Editing a minibinder against a KstR2-family protein

The target is the HTH-type transcriptional repressor KstR2 C-terminal domain-containing protein from a Leucobacter species.

Target sequence: MMQEAQTQYFLRRVEEFSRILAEVDDPELQLTAAIYLTIRAHRDDRAGTVAFMREYAHYLFAEMTPELQTLRSEYAALMVGIVRKGEAKGVFAVKNARLTSLQIFGMVNHLWTWYRPEQSESAEEITAQFAHNILYGVVSARSGTDRSVEDLAVFLHTLKPWLAPVQTYAPSRFTASEAERDT

Starting binder: PPLTPEQRRVLRDIPEDARLIRHRVRRVARRAPGMSPEEREDKFRIVGKVARDILEVDREAFRRAFPNA

The predicted pose of the binder on its target:
């Protein structure tokens, strides 16, 4: 039950990340979009986010099904891959892409403690600010090419044609038996 | 001589990336019968593009970490 909800959460995140990565080629914008997809899940996929956060907040060492473990690895690897791609292209200058990704995930996963969709800044505004702060720490020194917080916020609105209108997954759709078919 | 941290990361990342790519391809293939022809093509195109990008980065990272290999 709990692992089924987490499996669906990570499956949707992997699918969202993969689509955006295929549609957006610029590593700076890929990183911004990846941060956004994680943040908006707190608004648009609350049930899946709560299921994920319960595991994170209680026991990180609980035994996971092979499917759940693989999907979590895929999700993490997609973020690391964006940072590595930016390094390979000379757009980013980071020493450790894995640590940068862990920093980003730590930053965005903590939203569950304070983010209130009806009262806080929009997911787009939060993403643009967080992405801007990270980009100034990871982007290599290059003249004449800068994106402001506002530029990043405008970009995020262009993603709507590729995103589902609702990211919430109904709990009654849990099926444990399908988790093992990928091996 | 011991491997550098960069060399250790490359040797860990390359096989893991290949494993994860295989899992992504297999998952799309398993779901393909339930998709329209257009959705199938789109999903395989996405998986292929992401895989190509990852493998290109891996190849460049290996070359950098093992310049005499």
């Amino acid at each position: 039950m709990m692992q089924e909800a987490q499996t669906q959460y990570f499956l949707r995140r992997v699918e969202e990340f993969s689509r955006i990565l295929a549609e957006v080629d610029d590593p700076e914008l890929q990183l911004t979009a990846a941060i956004y997809l994680t943040i908006r899940a707190h608004r648009d996929d609350r049930a899946g986010t709560v299921a994920f956060m319960r595991e994170y907040a209680h026991y990180l060492f609980a035994e996971m099904t092979p499917e759940l473990q693989t999907l979590r690895s895929e999700y993490a690897a997609l973020m690391v891959g964006i940072v590595r791609k930016g390094e390979a292209k000379g757009v980013f200058a980071v020493k450790n892409a894995r640590l940068t990704s862990l920093q980003i995930f730590g930053m965005v996963n903590h939203l569950w403690t304070w983010y209130r969709p009806e009262q806080s800044e929009s997911a787009e505004e939060i993403t643009a600010q967080f992405a801007h702060n990270i980009l100034y720490g990871v982007v290599s020194a290059r003249s004449g090419t800068d994106r402001s917080v506002e530029d990043l916020a405008v970009f995020l609105h262009t993603l709507k044609p590729w995103l589902a209108p609702v990211q919430t997954y109904a709990p009654s759709r849990f099926t444990a038996s399908e988790a093992e078919r990928d091996t | 001589p011991p491997l550098t941290p960069e060399q250790r990361r490359v040797l860990r990342d390359i096989p893991e990336d290949a494993r994860l790519i295989r899992h992504r391809v297999r998952r799309v293939a398993r779901r393909a019968p339930g998709m329209s022809p257009e959705e199938r093509e789109d999903k395989f195109r996405i998986v292929g593009k992401v895989a190509r990008d990852i493998l290109e980065v891996d190849r460049e990272a290996f070359r950098r970490a093992f310049p005499n290999a």

All structures and binding effects here are computed predictions, not laboratory measurements.

Trial 1. What do D42N, V57I and D58L do? On the binder's second helix, Asp42 and Asp58 form salt bridges with target Arg19 and Arg84, while Val57 rests against target Arg84 and Lys85.

Prediction: Computed binding goes down sharply, and the model cannot place the variant reliably. Removing acids that face arginines is a plausible cause.

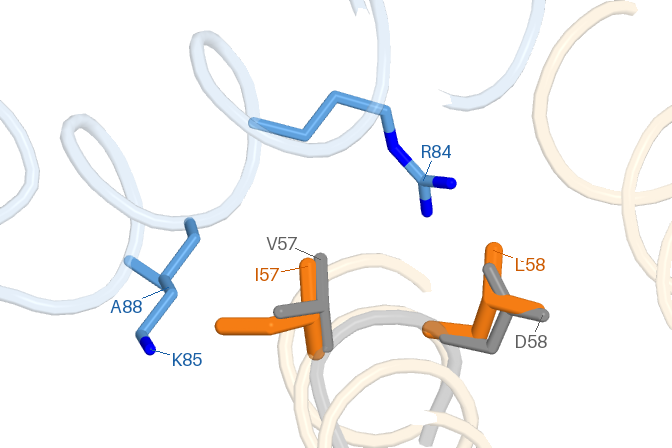
V57I and D58L overlaid on the earlier pose near target Arg84, Lys85 and Ala88, with old side chains gray, new ones orange and target residues blue. Only one of the repeated predictions is pictured each time, with dashes for its possible hydrogen bonds; the text follows the consensus of the predictions, so the two can differ.

Trial 2. How does the starting design respond to D17M, R19H and D42Q? On the first helix, Asp17 pairs with target Arg84, and the binder's Arg19 grazes target Thr70 and Ser73. Asp42 pairs with the target's Arg19.

Prediction: Predicted affinity decreases greatly, with no dependable pose. Again, neutral replacements cannot supply the charge that probably attracts the target's arginines.

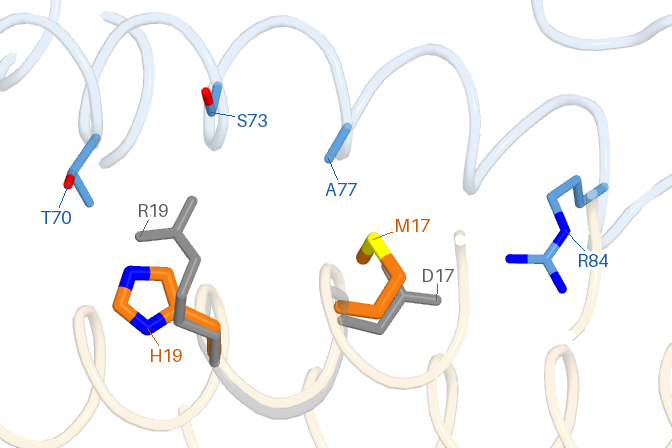
D17M and R19H overlaid on the earlier pose near target Thr70, Ser73, Ala77 and Arg84.

Trial 3. What about R12D, R31Q and D42E? Binder Arg12 lies near the like-charged target Arg98, Arg31 pairs with target Glu15, and Asp42 sits by target Arg19 and Glu23.

Prediction: The variant is less likely to bind, by the model, and its placement is uncertain. Glutamate keeps the charge at position 42 but may reach differently; the other edits could equally be responsible.

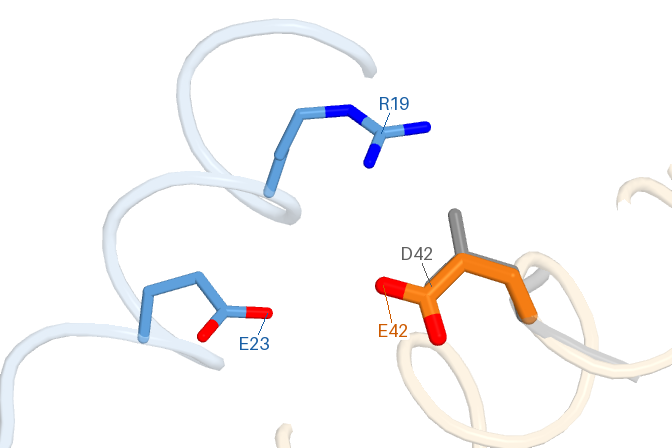
D42E beside target Arg19 and Glu23.

Trial 4. What follows from R12Y, R30E and V50Q? Binder Arg12 neighbors target Arg98, Arg30 has no lasting target contact, and Val50 lies against target Ser18.

Prediction: These edits are predicted to impair binding severely, leaving no trustworthy pose. A longer, polar glutamine may fit poorly in the valine's space, though its effect is not isolated.

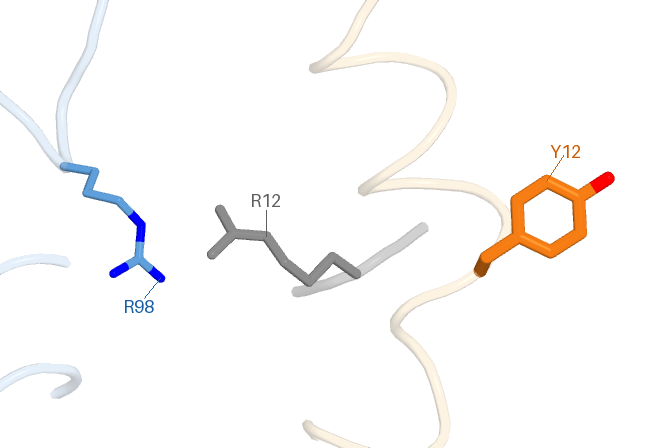
R12Y overlaid on the earlier pose near target Arg98.

Trial 5. How do D53Q and E60I fare? On the binder's second helix, Asp53 forms a salt bridge with target Lys85, and Glu60 has no consistent partner.

Prediction: Predicted affinity increases, and both edits are kept. Gln53 hydrogen-bonds to target Gln30, Lys85 and the backbone of Leu21, while Ile60 settles against target Ala88. Binder Lys49 trades its salt bridge with target Asp25 for a hydrogen bond to the Ala22 backbone. Glutamine can both donate and accept hydrogen bonds, and isoleucine offers a nonpolar surface, so either may help.

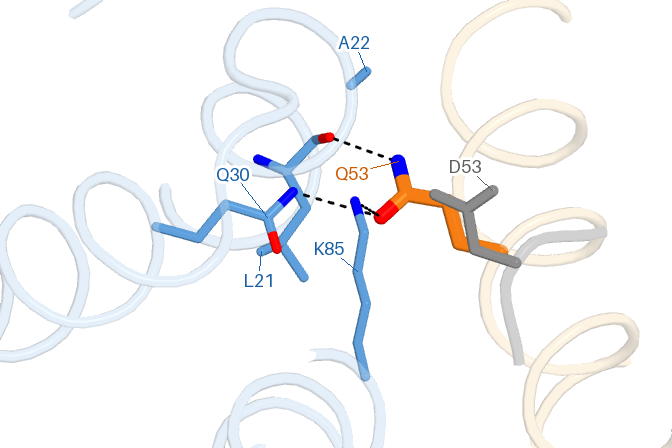
D53Q among target Leu21, Ala22, Gln30 and Lys85.

Trial 6. What happens when R26G and A61S are added? Binder Arg26 makes no regular target contact, and Ala61 just brushes target Arg84.

Prediction: Computed binding stays about level, and neither edit is kept. Gly26 is also unengaged and Ser61 only skims Arg84. Binder Arg24 gains a salt bridge with target Glu74, without evident benefit.

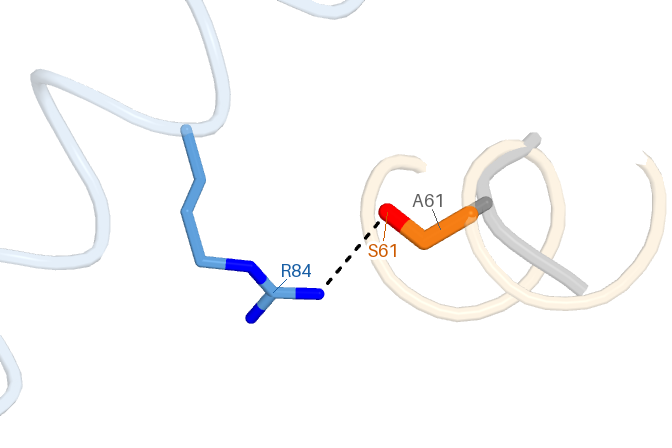
A61S beside target Arg84.

Trial 7. What is the effect of H23S, R31Q and V57T? Binder His23 leans on target Thr70, Arg31 meets target Leu11 and pairs with Glu15, and Val57 contacts target Arg84 and Lys85.

Prediction: The variant is predicted to bind more weakly than the best design so far. Ser23 hydrogen-bonds to target Glu74 and binder Lys43 pairs with Glu15, but Gln31 disengages and Thr57 retains only Arg84. In this combination, the losses may outweigh the gains.

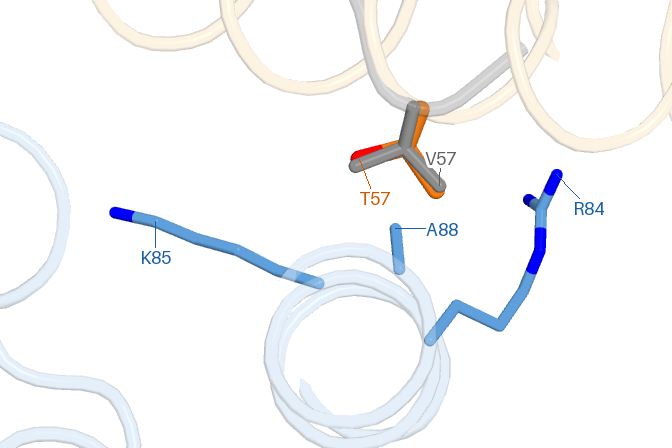
V57T near target Arg84, Lys85 and Ala88.

Trial 8. What if V57T and A61S come with R24L? Binder Val57 lies against target Arg84 and Lys85, Ala61 grazes Arg84, and Arg24 lightly contacts target Glu74 and Leu78.

Prediction: Computed binding goes up, and all these edits carry forward. Thr57 keeps the valine's contacts, Ser61 now hydrogen-bonds to Arg84, and binder Arg64 reaches the backbone of target Glu87. Leu24 skims target Val14, Ser18 and Glu74. Small hydroxyl side chains may suit the surface around Arg84, but neither helped in its earlier combination, so the leucine may matter too.

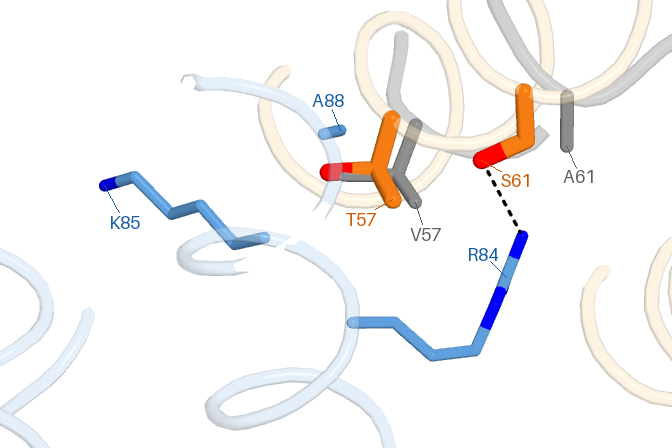
V57T and A61S near target Arg84, Lys85 and Ala88.

Trial 9. How do H23S and R31Q behave now, alongside P1G? Binder His23 rests against target Thr70 and Glu74, Arg31 pairs with target Glu15, and Pro1, in the terminal loop, has no stable contact.

Prediction: The design is predicted to bind more tightly and becomes the best design so far. Ser23 hydrogen-bonds to Glu74, Gln31 brushes target Leu11 and Glu15, and Gly1 stays free. Binder Leu20 gains contact with target Ala77, perhaps because the smaller serine lets the helix settle. The contacts do not fully explain the contrast with trial 7; the accompanying edits appear to matter.

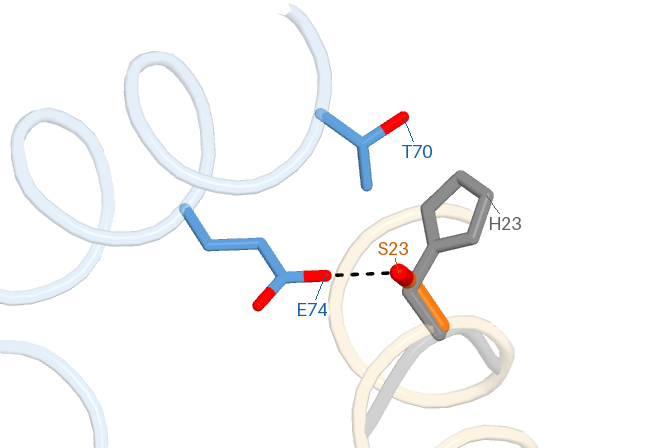
H23S beside target Thr70 and Glu74.

Trial 10. What comes of R27Y, R30E and R45M? Binder Arg27 lies along target Leu71 and pairs with Glu74. Arg30 is unengaged, while Arg45 pairs with target Glu23 near the like-charged Arg19.

Prediction: Predicted affinity decreases steeply, and the edits are discarded. The pose shifts: Tyr27 contacts target Leu11 and Leu71 and hydrogen-bonds to Glu74, Glu30 and Met45 have no partners, and binder Lys49 loses its backbone hydrogen bond. The tyrosine's contacts probably cannot repay the lost salt bridges.

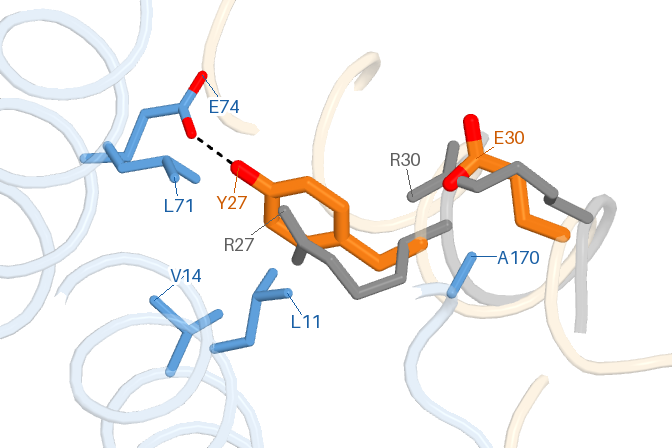
R27Y and R30E near target Leu11, Val14, Leu71, Glu74 and Ala170, with the old binder overlaid on the new pose.

Trial 11. Where do R30F and I46L lead? Binder Arg30 has no settled partner, and Ile46 nestles against target Ser18, Arg19 and Ala22.

Prediction: The variant is far less likely to bind, by the model. Leu46 touches the same residues and Phe30 stays unengaged, so the contacts offer little explanation. Isoleucine's branching may fit better, or Arg30 may matter indirectly: each variant replacing it has fared much worse, though always with other edits.

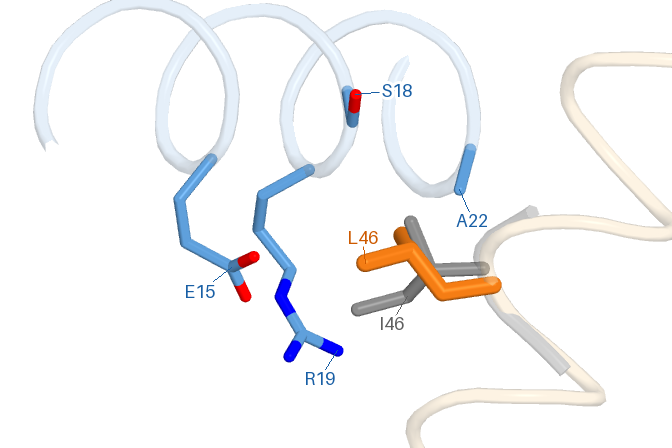
I46L near target Glu15, Ser18, Arg19 and Ala22.

Trial 12. What do R27Q, I46N and K49V bring? Binder Arg27 engages target Leu71 and Glu74, Ile46 covers target Ser18, Arg19 and Ala22, and Lys49 lies against Ala22 and hydrogen-bonds to its backbone.

Prediction: Computed binding goes far down, and no reliable pose emerges. Losing a charge, a nonpolar surface and a hydrogen-bond donor together could explain this.

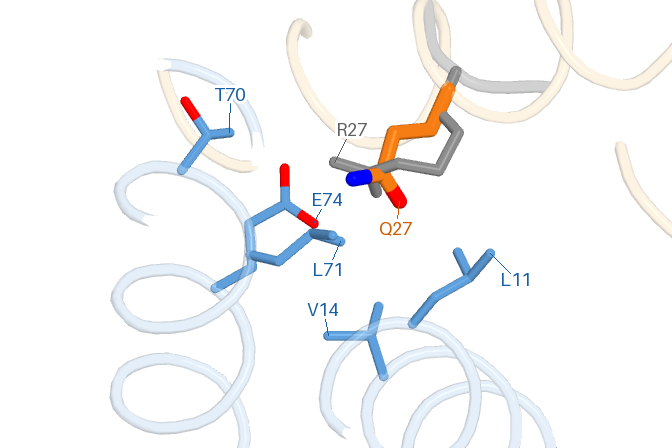
R27Q overlaid on the earlier pose near target Leu11, Val14, Thr70, Leu71 and Glu74.

Trial 13. How do L20Q and Q53K affect the design? Binder Leu20 sits against target Glu74 and Ala77, and Gln53 hydrogen-bonds to target Leu21, Gln30 and Lys85.

Prediction: The variant is predicted to bind much more weakly, with its position unresolved. Lysine may repel target Lys85, and glutamine may be a poor substitute for leucine's nonpolar surface.

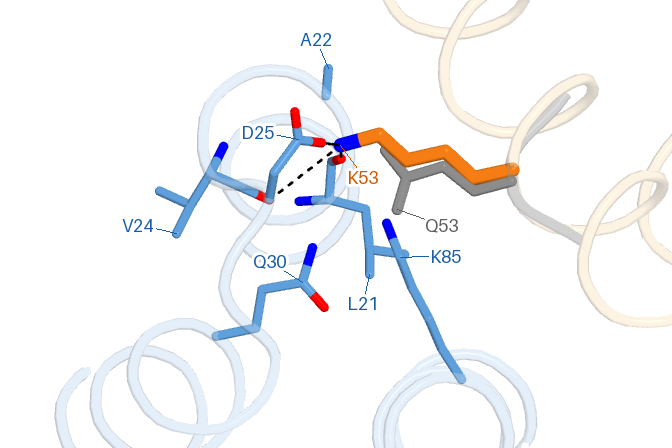
Q53K near target Leu21, Ala22, Val24, Asp25, Gln30 and Lys85.

Trial 14. What changes with R9Y and Q31D? On the binder's first helix, Arg9 hydrogen-bonds to the backbone of target Lys95, in a loop, and Gln31 grazes target Leu11 and Glu15.

Prediction: These edits are predicted to impair binding and are dropped. Tyr9 only brushes target Lys95 and Asn96, and Asp31 loses contact, possibly repelled by Glu15. A new salt bridge between binder Glu16 and target Arg98 apparently does not compensate.

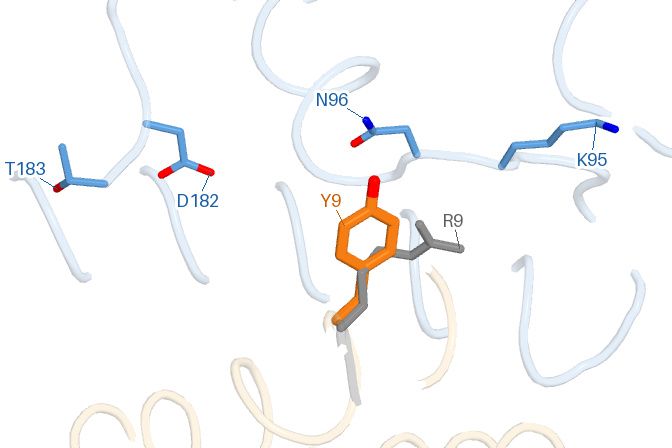
R9Y near target Lys95, Asn96, Asp182 and Thr183.

Trial 15. What if Q53D and S61A restore the starting residues? Binder Gln53 hydrogen-bonds to target Leu21, Gln30 and Lys85, and Ser61 to target Arg84.

Prediction: Predicted affinity decreases, so both reversals are rejected. Asp53 pairs with Lys85 but sits near the like-charged target Asp25, and Ala61 merely grazes Arg84. Binder Lys49 loses its backbone hydrogen bond and Arg64 its salt bridge with target Glu87, while Asp13 and Glu16 pair with target Arg98. The hydrogen bonds seem worth more here than the added charge pairs.

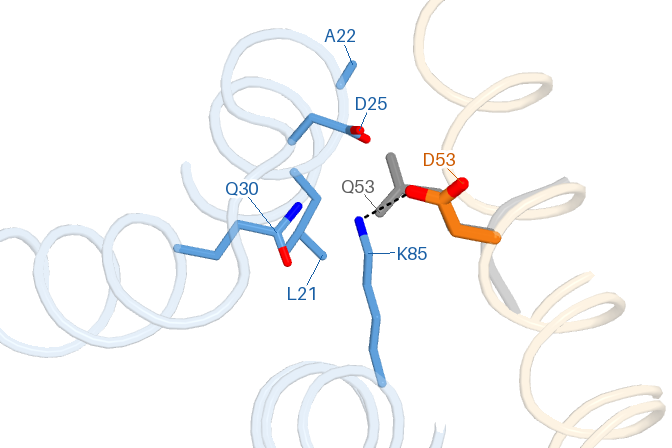
Q53D among target Leu21, Ala22, Asp25, Gln30 and Lys85.

The best design overall comes from trial 9 and carries P1G, H23S, R24L, R31Q, D53Q, V57T, E60I and A61S. It is predicted to bind far more tightly than the starting binder, with a confidently modelled interface.

Final binder: GPLTPEQRRVLRDIPEDARLIRSLVRRVARQAPGMSPEEREDKFRIVGKVARQILETDRISFRRAFPNA

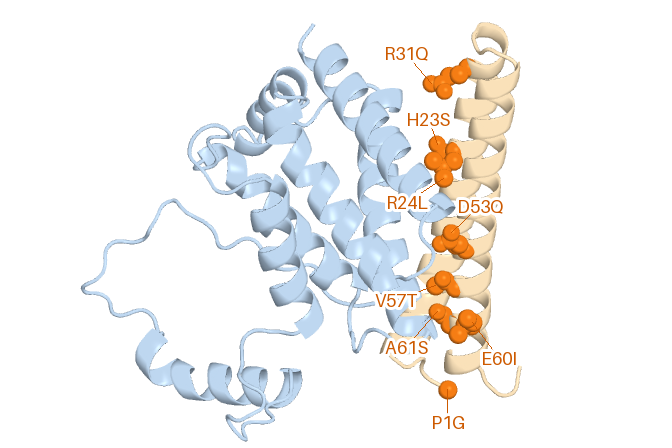
The final complex, with the target pale blue, the binder pale orange and the side chains that differ from the start as orange spheres.

What does this target want from a binder? Because edits came in groups, preferences at single positions remain inferences. The predictions favor acids at binder positions 13, 17 and 58 around target Arg84, with small hydroxyl residues at 57 and 61 nearby. They favor aspartate at 42 facing target Arg19, and basic residues at 27, 43, 45 and 64 facing target Glu74, Glu15, Glu23 and Glu87.

Nonpolar contact comes from binder Leu20 against target Ala77, Ile46 and Val50 around target Ser18, and Ile60 against target Ala88. Hydrogen bonds come from binder Ser23 to target Glu74, from Arg9 and Lys49 to the target backbone, and from a neutral Gln53, which suits a site flanked by opposite charges.

The predictions argue against neutralizing the acids that face target arginines, making positions 20, 46 or 50 polar, or putting either charge at 53. They also counsel caution with I46L and with replacing binder Arg30, however harmless those edits look.